# Minibinder replacements against a Solanoideae diphosphoinositol-polyphosphate diphosphatase

The target is diphosphoinositol-polyphosphate diphosphatase from Solanoideae: MDLKEEGNDDLSILLNFSSVENNYIYRSGFPHPSNFAFLKSLNLRSIICLCPEPYPEEHMEFLRINNINLYQFGLDGTKDPSTMSSRSEIIMSALRVIIDERNYPVLLHCNRGKHRTGCVVGCLRKLQNWCLDAVVEEYKHFAGAKWRENDIKFLEGFDVQILFEYFSYL

The starting binder is: MTEREKRKRRLKAVFKQIAEHILENESPSPDAAAFLRRVAAHSQEIPVDEVFAFFREEPRLFFPALRFLFDFFERELQ

Modelled complex:
Amino acid sequence: MDLKEEGNDDLSILLNFSSVENNYIYRSGFPHPSNFAFLKSLNLRSIICLCPEPYPEEHMEFLRINNINLYQFGLDGTKDPSTMSSRSEIIMSALRVIIDERNYPVLLHCNRGKHRTGCVVGCLRKLQNWCLDAVVEEYKHFAGAKWRENDIKFLEGFDVQILFEYFSYL
Amino acid sequence: MTEREKRKRRLKAVFKQIAEHILENESPSPDAAAFLRRVAAHSQEIPVDEVFAFFREEPRLFFPALRFLFDFFERELQ
Repeated sequence: MDLKEEGNDDLSILLNFSSVENNYIYRSGFPHPSNFAFLKSLNLRSIICLCPEPYPEEHMEFLRINNINLYQFGLDGTKDPSTMSSRSEIIMSALRVIIDERNYPVLLHCNRGKHRTGCVVGCLRKLQNWCLDAVVEEYKHFAGAKWRENDIKFLEGFDVQILFEYFSYL
Repeated sequence: MTEREKRKRRLKAVFKQIAEHILENESPSPDAAAFLRRVAAHSQEIPVDEVFAFFREEPRLFFPALRFLFDFFERELQ
């Protein structure tokens, strides 16, 4: 199934692409080789991949040539994303990369840029003190008709205290 | 002491170190600095919810605090 964004073929823009934070943090779906020129134009230092599959060889070569660091979370033992423990670990790993400016510019993506990406961005927005309605609205904007109730429930329950409680178990 | 109480005590000790780090490295406003100096001096007496409320109102300081926290626990686990 071809999922290219219509009307943007001459730009070869990433699926579901947007800026999250002022040219420092971007979001998207899974990059295809046709997107590599666009990816190069972003001058990325890092990519966070939330997909369970390893990057294909041509993607790894593109990253190596352009000196882009890959952070991949969710490769093995992917648990039901609705469980707090599994999802919290993925969220914490991604947030650690996103809040460290040494990784900027950084691209955060999953397969379609909707659910896993939307949950990470939603948690970032809650850390930025966005009200819940705005967080949910942004999530739904990118998830479109495919939004999930469990993702909304997760975002509703996420708070700065969860992060500090997570570390207190260490 | 319950495990929950032990974890809260550890968190308050970490809040002390976060406050000291921010005061040294981030140039907080006078009001934020005053609160952080209280945390640095009296972390065990300040309710954790009050520290969380502070960071909700100080997003510029919150990410440096989180980065310090991630680095701190990484060191403690070695």

Every structure and outcome here is a computed view of the interface, not a lab measurement.

## Helix 1 and helix 4

The first mutant combines R7M and L66I. Binder R7, in helix 1, rests against target S168 and Y169, while L66, in helix 4, meets target I99 and L163. The predicted call is reduced binding. The mutant cannot be placed reliably, so contacts offer no explanation, and neither replacement can be blamed alone. Both are dropped.

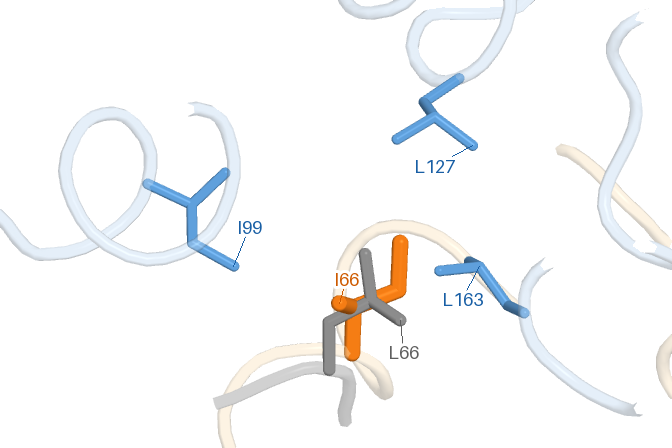
L66I near target I99, L127 and L163, with the old side chain gray, the new one orange and target residues blue. These views use one predicted model apiece and draw its polar contacts as dashes; the discussion ignores those that don't recur across predictions.

R7H replaces only that arginine beside target S168 and Y169. It likely favors complex formation, according to the prediction. The histidine hydrogen-bonds to the backbone of target F167, suggesting that a compact polar ring suits the end of the target chain. This becomes the best design so far.

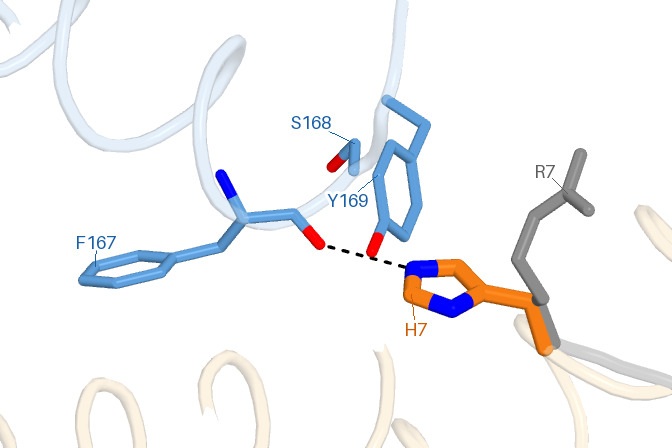
R7H with target F167, S168 and Y169, the old binder overlaid on the new pose.

L11P changes a helix 1 leucine that only grazes target F167 and S168. Its predicted affinity comes out far behind the best design so far, and no dependable binding mode emerges. Proline lacks the backbone NH needed within a helix, so it probably distorts helix 1. Leucine stays.

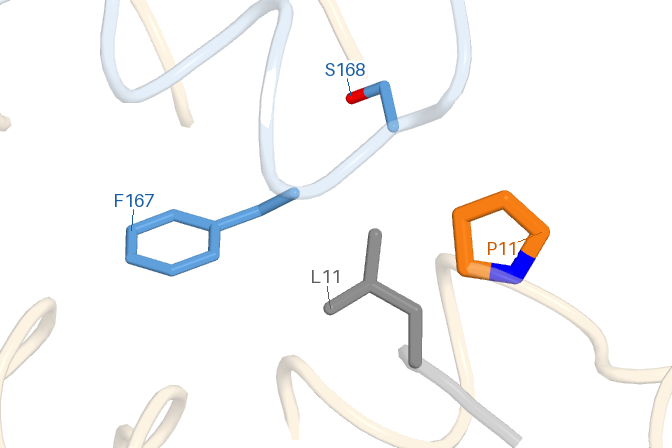
L11P overlaid on the earlier design's pose, beside target F167 and S168.

R60D changes an arginine early in helix 4 that has no consistent target partner. It appears beneficial to predicted binding and is carried forward. The aspartate has no regular partner either, so local contacts do not explain the gain. Farther away, binder H7 shifts its hydrogen bond to the backbone of target S168, and binder R10 gains one to the backbone of target L170.

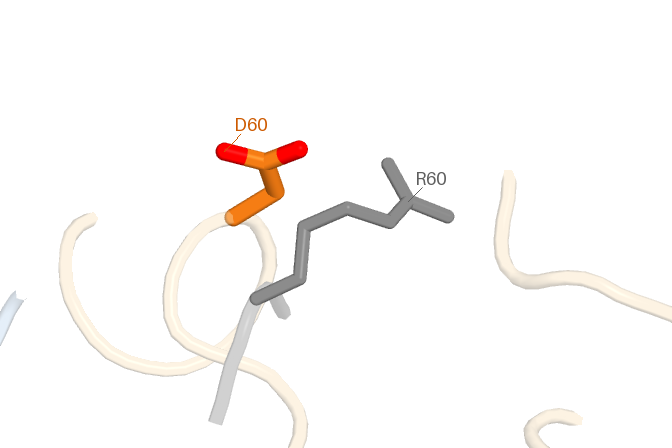
R60D, with no target residue close enough to draw.

The next mutant pairs R67P with F73A in helix 4. Binder R67 brushes target I99 and D100, and binder F73 lies against target F167 and L170. Modelled against the target, it shows a large gain in affinity. The proline contacts target I99, while the alanine keeps both old partners and adds target Y166. A smaller side chain may let the helix settle closer, and proline offers a nonpolar surface, but their contributions cannot be separated. Both join R7H and R60D in the best design so far.

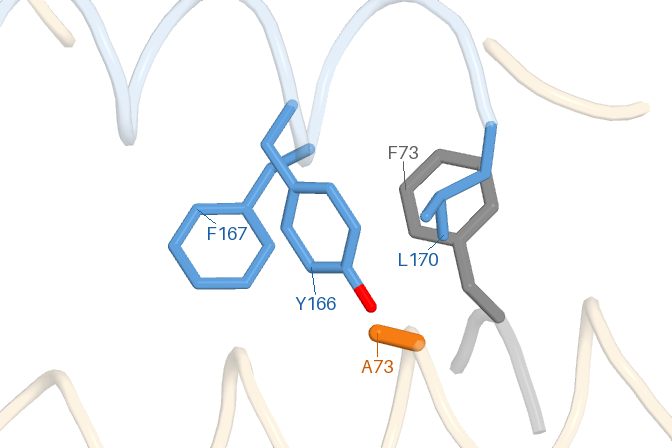
F73A among target Y166, F167 and L170.

## Around target L127 and F164

F55Y and F63W alter two binder phenylalanines: F55, in helix 3, touches target F164, and F63, in helix 4, covers target L124, L127 and Q128. The prediction is sharply reduced binding, so neither is kept. The tyrosine loses regular contact, while the tryptophan retains the old partners and reaches target I99. The added hydroxyl or the bulkier ring may fit poorly on this largely nonpolar surface.

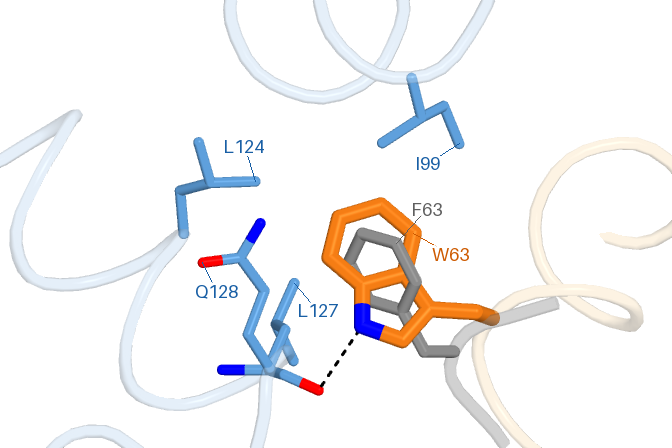
F63W with target I99, L124, L127 and Q128.

F63N changes the same ring, together with D71A in helix 4, where the aspartate forms a salt bridge with target R102 but sits near the like-charged target D100. The pair is expected to disfavor complex formation and is set aside. The asparagine hydrogen-bonds to the backbone of target L127, and the alanine makes no lasting contact. That bond may not repay the lost hydrophobic packing, the lost salt bridge, or both.

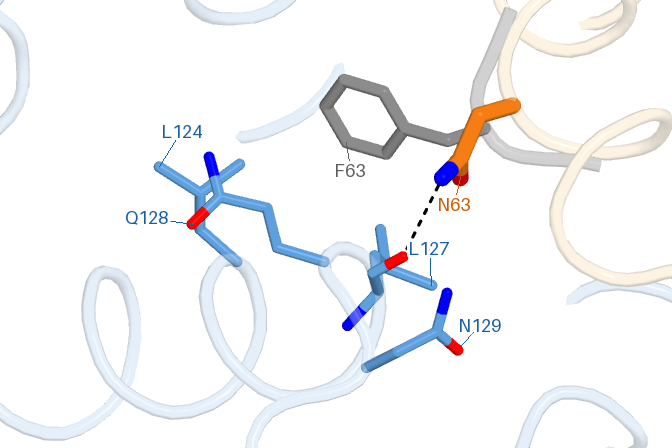
F63N beside target L124, L127, Q128 and N129.

F52N and R56A both lie in helix 3. Each original residue touches target F164, and the arginine also makes a salt bridge to target D159 and a hydrogen bond to target Q161. Computed affinity falls far behind the best design so far. The asparagine still meets target F164, whereas the alanine only skims target V160. Losing either the aromatic ring or the polar links could be responsible, and the pair is dropped.

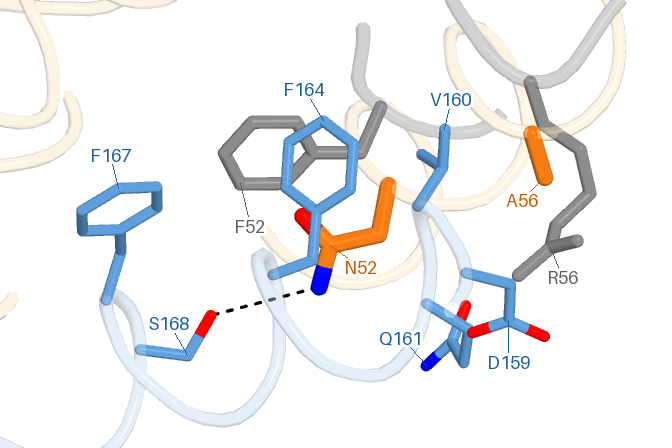
F52N and R56A with target D159, V160, Q161 and F164.

R56A alone removes that arginine while leaving binder F52 in place. It appears roughly inconsequential for predicted binding and is not adopted. The alanine touches target F164, and the salt bridge and hydrogen bond are gone, perhaps cheaply because water competes for such interactions. This points to F52N, alone or in combination, as the source of the previous loss.

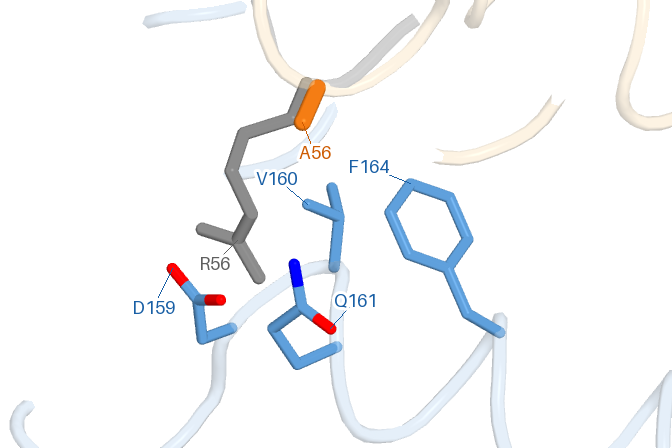
R56A near target D159, V160, Q161 and F164.

F63E replaces the binder ring lying across target L124, L127 and Q128. The modelled result is a loss in affinity. The glutamate keeps only target Q128, which suggests that covering the two leucines with a nonpolar side chain matters. Phenylalanine stays.

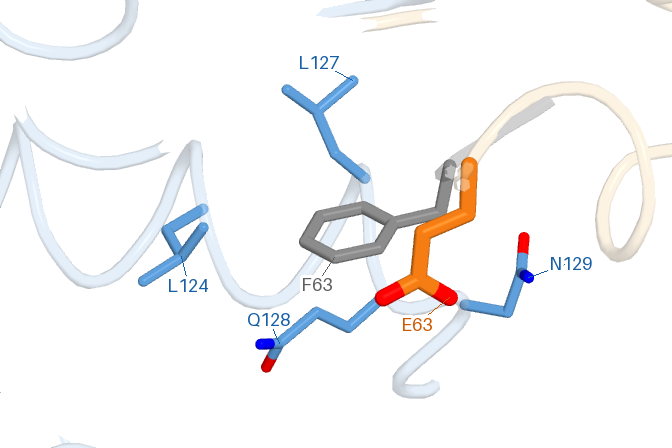
F63E alongside target L124, L127, Q128 and N129.

## Along helix 4 and its neighbors

F72W enlarges a helix 4 residue that touches target L170. The predicted call is essentially unchanged binding. Tryptophan also reaches target F167, but binder A73 loses target Y166, so the changes may offset each other. The best design so far stands.

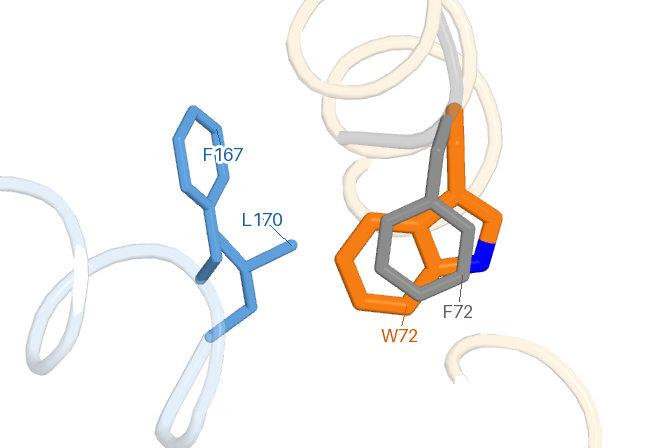
F72W next to target F167 and L170.

D60E lengthens the binder aspartate, which now makes glancing contact with target N129. It likely leaves complex formation about the same in the model. Glutamate keeps both the charge and the marginal contact, so the target probably sees little difference. Aspartate is retained.

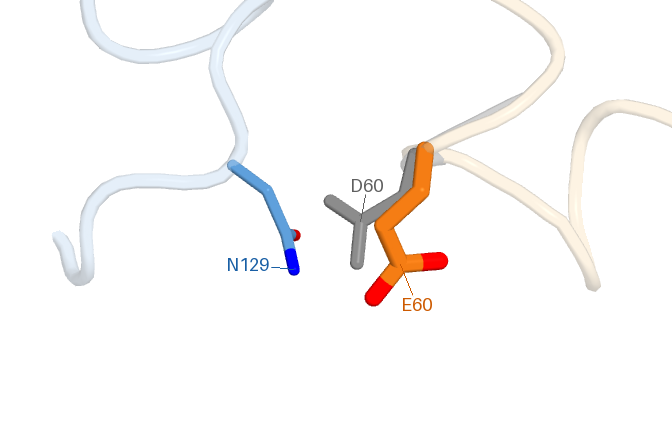
D60E beside target N129.

R56W and F70E come together next. Binder R56 engages target D159, Q161 and F164, while F70, in helix 4, nestles among target M92, L95, R96, I99 and F167. Predicted affinity trails the best design so far by a wide margin. The binder takes a different pose, with the tryptophan against target K40 and the glutamate against target F17, S18 and S19, hydrogen-bonding to the last. The move suggests that the original interface is disrupted, and neither replacement is kept.

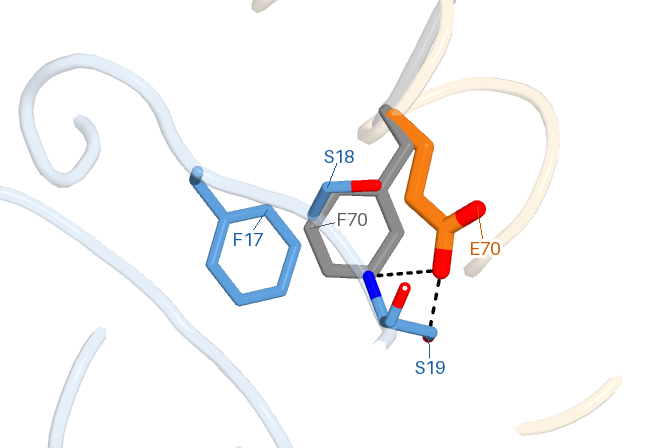
F70E with target F17, S18 and S19, the old binder overlaid on the new pose.

F70E by itself changes the ring in that same cluster around target I99, with binder R56 intact. It appears severely detrimental to predicted binding and is discarded. No reliable placement is found. This replacement is therefore enough for a large loss, probably because it removes a hydrophobic anchor and would bury a charge.

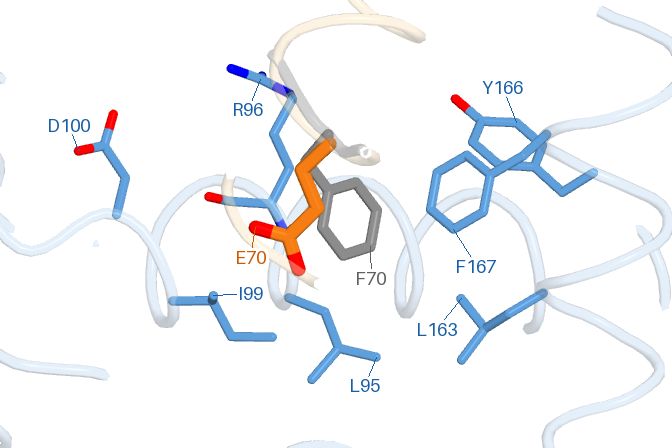
F70E overlaid on the earlier design's pose, near target L95, R96, I99 and F167.

R4E and D60Y change a helix 1 arginine resting on target Y169 and the aspartate grazing target N129. The modelled result is no appreciable change in affinity, and neither is adopted. The glutamate loses regular contact, while the tyrosine leans on target N129. Unless the effects cancel, both positions look tolerant, and the earlier gain from R60D may owe more to removing arginine than to adding negative charge.

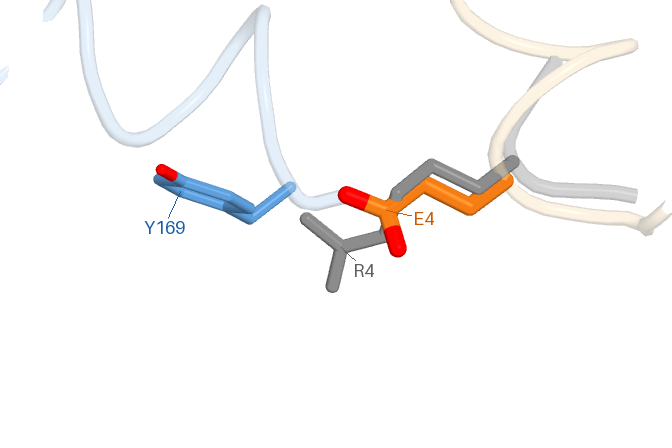
R4E near target Y169.

## The interface as a whole

The best design overall carries R7H, R60D, R67P and F73A, and is predicted to bind far better than the start: MTEREKHKRRLKAVFKQIAEHILENESPSPDAAAFLRRVAAHSQEIPVDEVFAFFREEPDLFFPALPFLFDFAERELQ

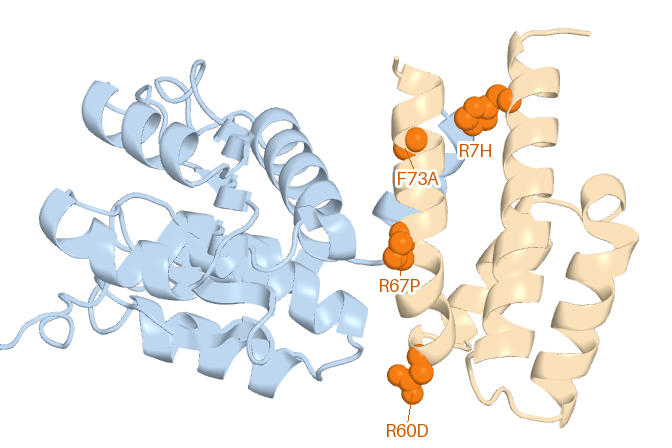
The final complex, with the target pale blue, the binder pale orange and side chains that differ from the start as orange spheres.

The predictions favor a nonpolar face on binder helix 4. The clearest cases are phenylalanine at 70, against the patch around target I99, and at 63, over target L124 and L127. Binder F62, L66 and L69 fill out that face, and compact P67 and A73 are favored as a pair. In helix 3, phenylalanines at 52 and 55 cover target F164, although neither is tested alone. In helix 1, histidine at 7 is preferred to arginine and reaches the target backbone.

There is more latitude at binder position 56, which accepts alanine, at 72, which accepts tryptophan, and at 60, where aspartate and glutamate fare alike but arginine does worse. The predictions argue against negative charge at 63 or 70, proline at 11 and, less directly, a small polar residue at 52.